User: The target is a bacterial four-helix bundle protein: MKTTTPDTRWKSQDRNTASSPRGGGAAQEERKGPDLSDRLLSFTSNLLGLAGSLPEDRAGGHLAEELLRSGTAAYFRHGEAEGSPSAKEFAEKFRACLTELRVSRRALQLLAKAGLPCDGQAVRTALEEVDILIRIFFSSIRTLENKAAA

The starting design is a 69-residue minibinder: DDDDDPWILSKKESKSLLKWLKKQLKKAPKKNKKLVKQIIKSAKSRMKGGKLSLRFAVVAKAIVEAYSQ

The predicted pose of the binder on its target:
């Protein structure tokens, strides 16, 4: 008889929860908390601020609309995932979040290259966070799908 | 209760995750240790009857892995 796998089920594979924001505290430090919902809220809030700072010409308006739409959609789909009755539905809603986060990253990448007047540090900060969020959602989906296949 | 996860890991799986997280804490760069400690604390506080929810576990693992590169 083999005691084959309990400790090894959670080995690092190629690849977790965010904590609550601290309110009033050092904001950048708290964006790394373990509560994913709070991280998404902070990310979406930063995207709203960034979208509001873009010029109101055709290019700025288009990117602002896309940042707003994709960022809020990611946050809303995560909220739906938290209410899911099954692992399958949870994974499906996480995939919807991931799709929207990838759109947000594309919009931010365009913004970083376009030469539009914007807060360049805010764009770099948002790009760093969205990359981490994408990794988190991708790894979560992969783990859920691997566990369902077993 | 909206806070309850719709599915639960076994006690064995839950303890295995906690051991894995503690191992990752030892490996983590200094700048990331606070985050991993917070995840471990959250896991301990969420453990009910020695069991964690699957969706907590999946996300906790994913967060730690995202910072392992």
């Amino acid at each position: 008889m083999k005691t084959t796998t309990p400790d090894t089920r959670w080995k690092s594979q190629d690849r977790n929860t965010a904590s609550s924001p601290r309110g009033g505290g050092a904001a950048q430090e708290e964006r790394k908390g373990p509560d994913l919902s709070d991280r998404l809220l902070s990310f979406t809030s930063n995207l709203l601020g960034l979208a509001g700072s873009l010029p109101e010409d055709r290019a700025g308006g288009h990117l602002a609309e896309e940042l707003l739409r994709s960022g809020t959609a990611a946050y809303f789909r995560h909220g739906e995932a938290e209410g899911s009755p099954s692992a399958k539905e949870f994974a499906e809603k996480f995939r919807a979040c991931l799709t929207e986060l990838r759109v947000s990253r594309r919009a931010l990448q365009l913004l970083a290259k376009a030469g539009l007047p914007c807060d360049g540090q805010a764009v770099r900060t948002a790009l760093e966070e969205v990359d981490i969020l994408i990794r988190i959602f991708f790894s979560s989906i992969r783990t859920l799908e691997n566990k369902a296949a077993a | 209760d909206d806070d309850d996860d719709p599915w639960i890991l076994s006690k064995k799986e839950s303890k295995s995750l906690l051991k894995w997280l503690k191992k990752q804490l030892k490996k983590a760069p200094k700048k990331n240790k606070k985050l991993v400690k917070q995840i471990i604390k959250s896991a301990k506080s969420r453990m009910k009857g020695g069991k964690l929810s699957l969706r907590f576990a999946v996300v906790a693992k994913a967060i730690v892995e995202a910072y392992s590169q």

How does it sit?

Reply: All structures and outcomes here are computed predictions of the interface, not measurements. Binder helix 3 lies against target L36, F90, F94 and the helix running from I132 to K147. Binder helix 2 covers the target loop at P34, helix 1 meets target W10, and binder W7 rests on target S86, A87 and F90.

User: Binder L54 packs against target L144 and K147, while Q69 grazes target R135. Does L54R+Q69F help, hurt or make no difference?

Reply: It is predicted to hurt, so the starting design remains the parent. The pose shifts, R54 makes only glancing contact and F69 has no steady partner. Arginine may suit the greasy patch beside positive target K147 poorly, though neither substitution is tested alone.

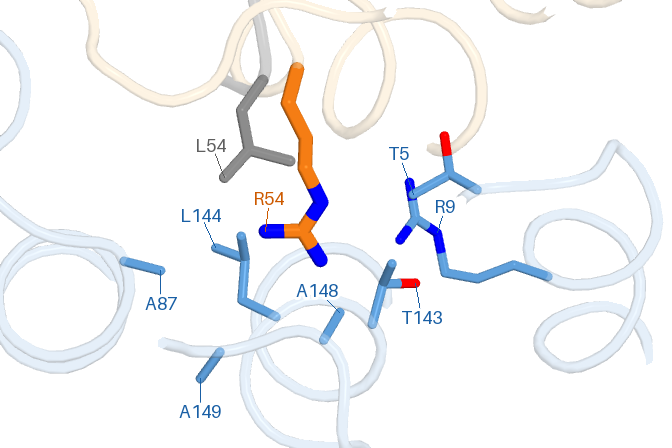
L54R near target A87, T143 and L144, with the old side chain gray, the new one orange and target residues blue. Only one of the repeated predictions is pictured each time, with dashes for its possible hydrogen bonds; only those that persist from model to model count as bonds in the text.

User: Binder S42 has no steady target contact. Should S42R go into affinity maturation?

Reply: Yes, it boosts predicted binding and becomes the parent. R42 forms a salt bridge with target D35, hydrogen-bonds to the backbone of target P34 and packs against both. Its length and charge probably reach an acid that serine cannot.

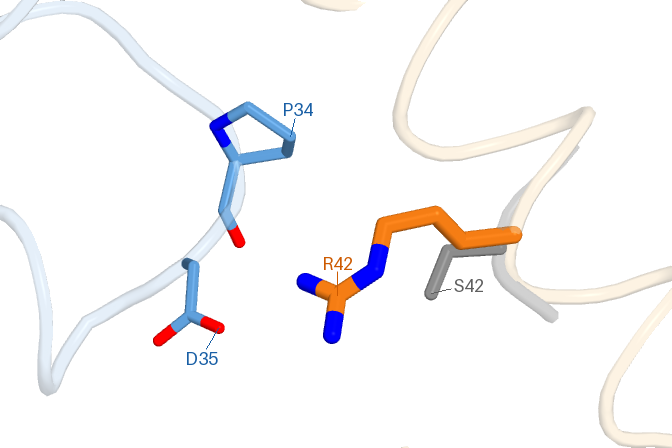
S42R beside target P34 and D35.

User: Binder A62 packs against target I136, S139 and S140. How would A62G fare against the parent?

Reply: Likely on par, so it is not kept. Glycine only brushes those residues, but the pose shifts and binder V58 gains a backbone hydrogen bond to target S140, perhaps compensating for the lost methyl.

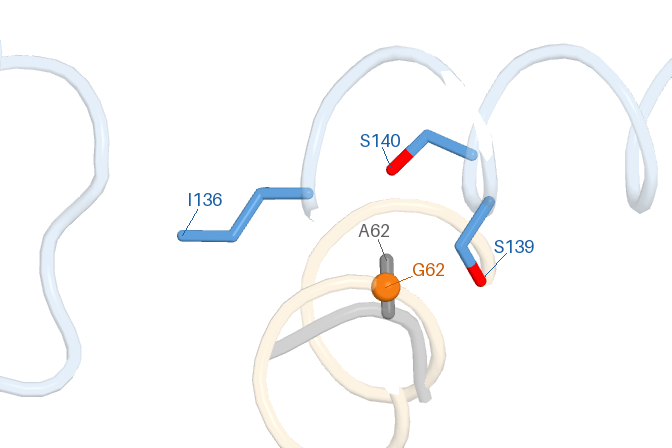
A62G beside target I136, S139 and S140.

User: Binder D2 has no steady partner, S16 bonds to the backbone of target T8, and R42 holds target P34 and D35. Does D2K+S16L+R42V weaken or strengthen the association?

Reply: It weakens it in the predictions and is dropped. None of the new residues holds the target. Losing the salt bridge is a plausible cause, but the S16 bond goes too.

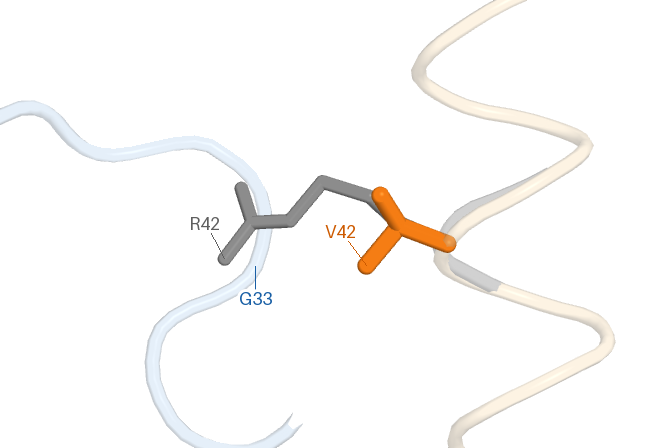
R42V near target G33, with the old binder laid onto the new pose.

User: Binder D1 has no steady contact, and L9 packs against target W10. Does D1N+L9Y leave binding unchanged?

Reply: Yes, predicted binding is about the same, and the parent stays. N1 remains free, while Y9 lies against target K147 in a shifted pose, possibly trading one contact for another.

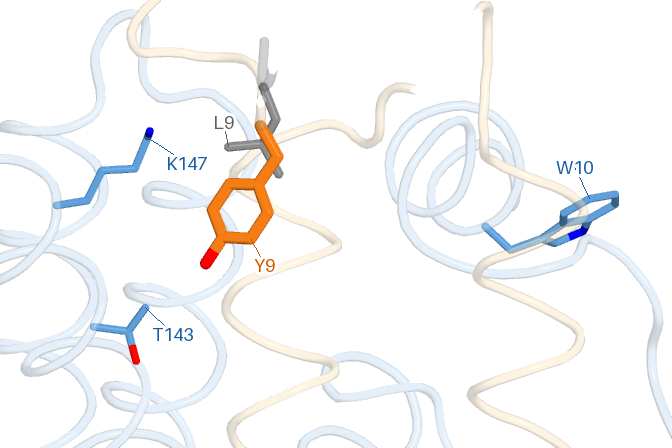
L9Y with target W10, T143 and K147.

User: Binder L17 touches target W10, I39 touches target P34, and E65 hydrogen-bonds to target Q13 and S139. How do you rate L17V+I39L+E65V?

Reply: It hurts predicted binding and is set aside. L39 still meets P34, but the shorter V17 loses W10, and V65 merely grazes S139, its side chain unable to hydrogen-bond. Either loss could matter.

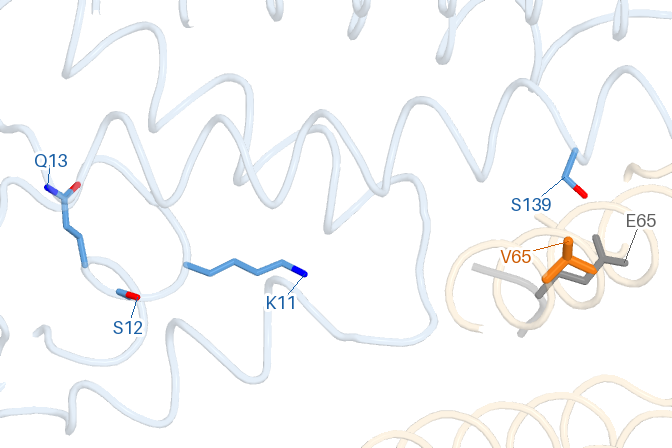
E65V near target Q13 and S139.

User: Binder L54 rests on target L144 and K147, and V58 on target S140, T143 and L144. Should L54Y+V58S go forward?

Reply: No, it is predicted to undermine binding severely. Y54 adds a bond to the backbone of target T143 and S58 keeps valine's neighbors, so those contacts do not explain the drop. Serine may cover this surface poorly, or tyrosine's bulk may displace the helix.

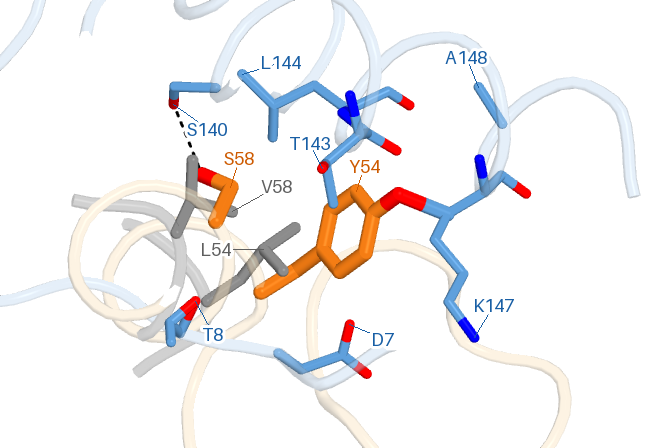
L54Y+V58S against target S140, T143, L144 and K147.

User: Binder L17 packs against target W10, and R42 pairs with target D35. How would L17A+R42I compare with the parent?

Reply: Likely far worse, so it is discarded. A17 loses its contact, and I42 touches target G33 and P34 but cannot form a salt bridge. This fits a preference for arginine at 42, although L17A may share the blame.

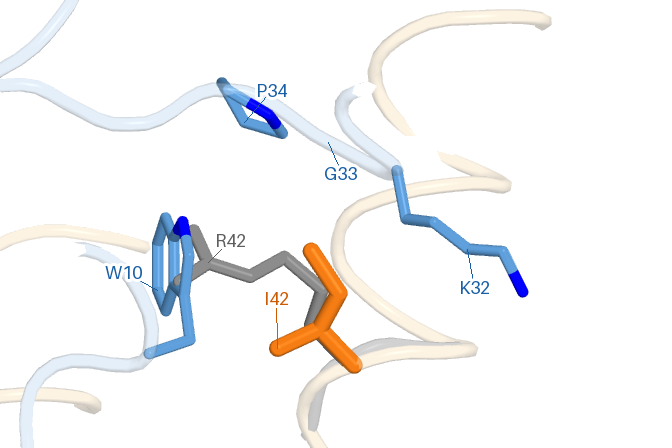
R42I near target G33 and P34, with the old binder laid onto the new pose.

User: Binder L35 covers target K32, G33 and P34, and L54 meets target L144 and K147. Does L35M+L54P weaken or strengthen the association?

Reply: It weakens the modelled association, and the parent stays. M35 only skims P34, and P54 has no steady partner. Both ends of the interface lose packing, which may explain the decline.

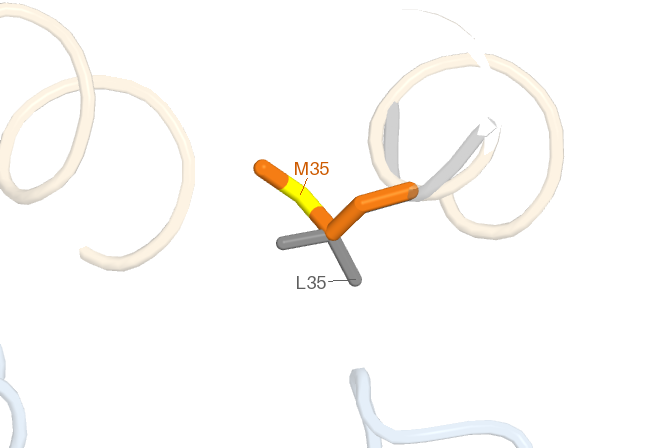
L35M, with the old binder laid onto the new pose and no target residue close enough to draw.

User: Binder S53 has no steady contact, while R55 packs against target F90 and bonds to the backbone of target E82 and S84. Does S53P+R55K leave binding unchanged?

Reply: No, predicted binding goes up, making this the parent. K55 keeps E82 and F90, while P53 stays off the target. In the shifted pose, binder W7 gains target S84 and binder A66 gains target R135. Proline may stiffen the loop entering helix 3, but the credit cannot be divided.

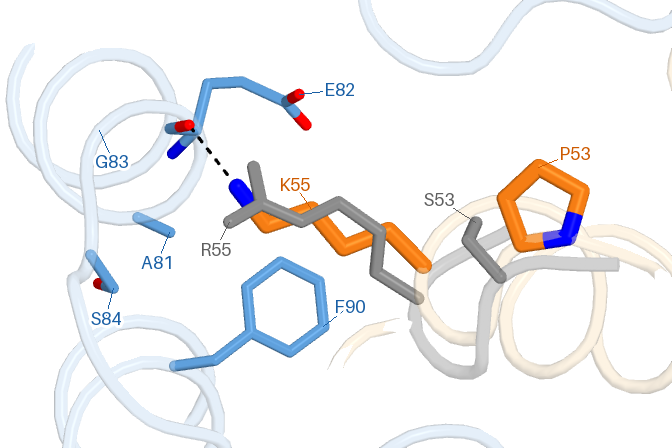
S53P+R55K near target E82, S84 and F90.

User: Binder V58 now packs against target S140 and L144, and E65 bonds to target S139. How do you rate V58A+E65G?

Reply: It hurts greatly in the predictions and is dropped. A58 touches target T143 and L144, G65 loses contact, and binder R42 loses its salt bridge. A smaller side chain at 58 and a helix-loosening glycine could each unsettle the pose.

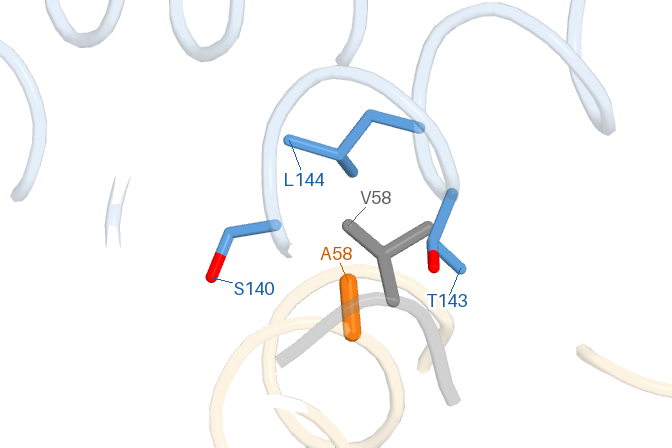
V58A beside target S140, T143 and L144.

User: Binder W7 spans target S84 through A87 and F90, L35 meets target G33 and P34, and I63 meets target P34 and I136. Should W7E+L35W+I63D go forward?

Reply: No, predicted binding falls sharply. E7 bonds to the backbone of target S86, W35 touches P34, and D63 pairs with target R39. These polar contacts probably cannot repay the lost nonpolar packing, and the R42 salt bridge also disappears.

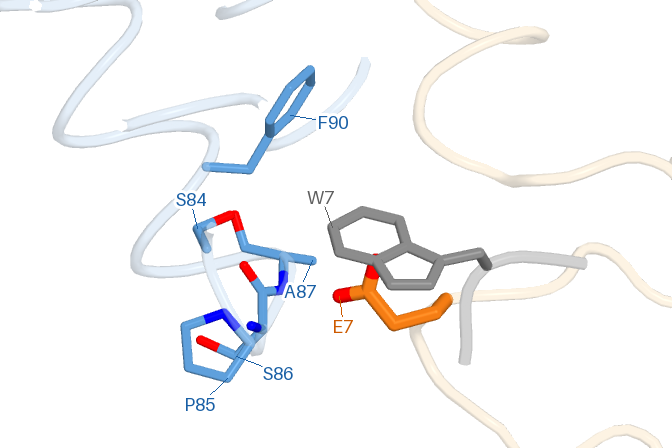
W7E near target S86, A87 and F90.

User: Binder I39 touches target P34, L54 touches target K147, and K61 grazes target T143. How would I39V+L54I+K61R fare?

Reply: Likely worse than the parent, which stays. V39 and R61 keep similar contacts, but I54 only brushes target L144 and K147, and binder W7 slips off target S84 through S86. Isoleucine's branching may fit less well, though it is not tested alone.

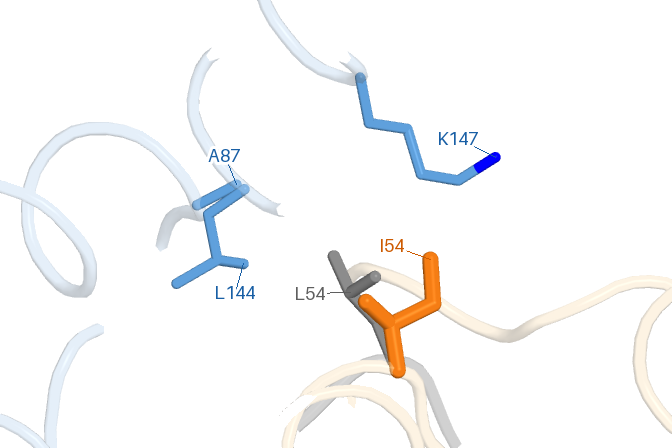
L54I near target A87, L144 and K147.

User: Binder W7 covers target S84 through A87 and F90, V59 meets target L36 and F94, and A62 meets target I136, S139 and S140. Does W7M+V59T+A62G weaken or strengthen the association?

Reply: It strengthens the predicted association and becomes the parent. M7 keeps S86 and A87, T59 keeps L36, and G62 makes only light contact. Elsewhere, binder L54 gains target A87, while binder K55 and V58 gain hydrogen bonds to target S84 and S140. Less bulk may let helix 3 settle closer, although A62G alone is neutral in an earlier parent.

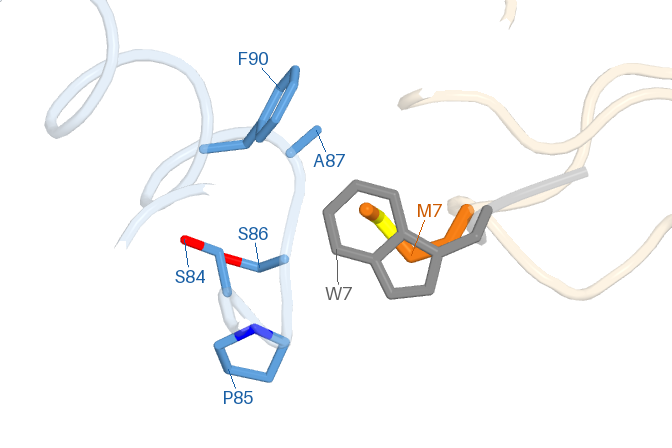
W7M near target S86, A87 and F90.

User: Binder E13 forms a salt bridge with target K147. Does E13V leave binding unchanged?

Reply: Yes, it is essentially unchanged in the predictions, and the parent stays. V13 has no steady contact, suggesting that this bridge contributes little.

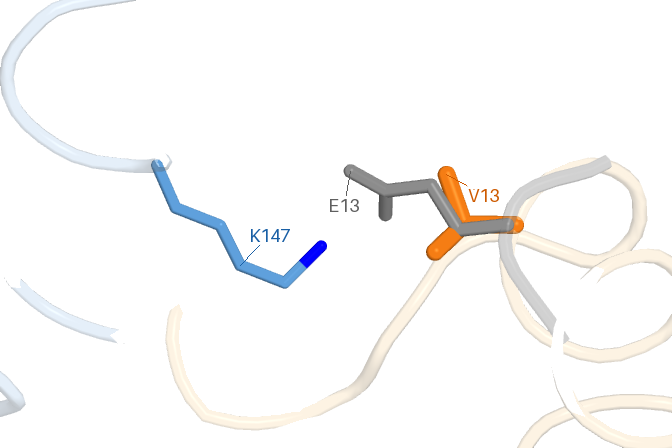
E13V near target K147.

User: Binder Q38 packs against target P34, and T59 against target L36. How do you rate Q38K+T59V?

Reply: It is predicted to be neutral and is not kept. K38 still meets P34, and V59 regains target F94. Position 59 seems to accept either of these similarly shaped side chains.

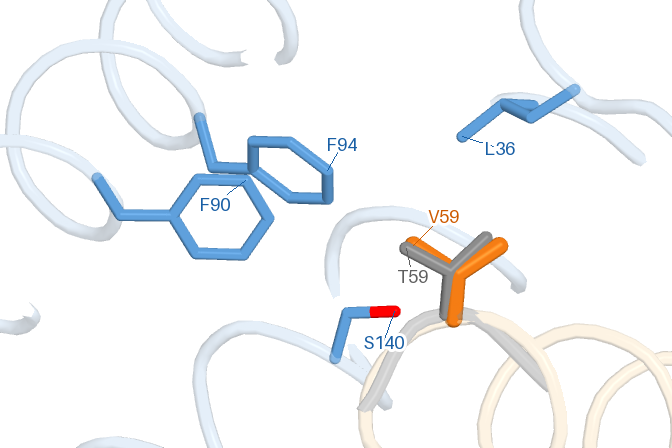
T59V near target L36 and F94.

User: Which design is best overall?

Reply: The one carrying W7M+S42R+S53P+R55K+V59T+A62G, predicted to bind far better than the start, with a confidently modelled interface: DDDDDPMILSKKESKSLLKWLKKQLKKAPKKNKKLVKQIIKRAKSRMKGGKLPLKFAVTAKGIVEAYSQ

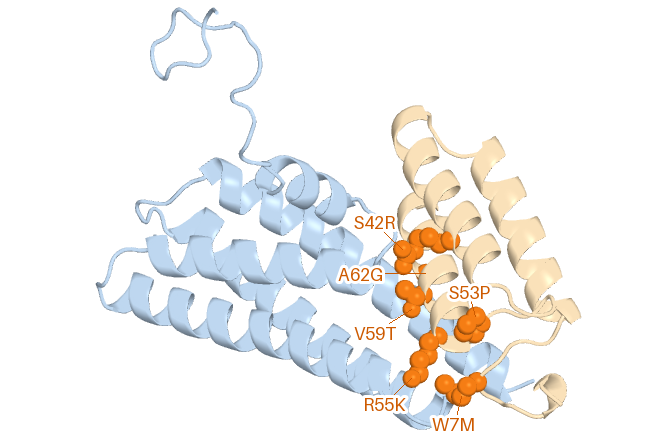
The final complex, with the target pale blue, the binder pale orange and side chains that differ from the start as orange spheres.

User: What does this target want from a binder?

Reply: The predictions favor arginine at binder 42, pairing with target D35, which is the only gain traced to a single substitution. Binder L35 and I39 supply nonpolar cover for target P34.

On helix 3, they favor leucine at 54 and valine at 58 against target L144, lysine at 55 reaching the backbone of target E82 and S84, and nonpolar I63 against target I136. Binder Y67 bonds to target R39. Position 59 takes valine or threonine, and 62 takes alanine or glycine. Proline at 53 and methionine at 7 both arrive in improved variants, while the salt bridge from binder E13 looks dispensable.

The predictions disfavor replacing R42 or L54, shrinking V58, putting acids at 7 and 63, and swapping E65 for valine or glycine, though each of these warnings comes from combined substitutions.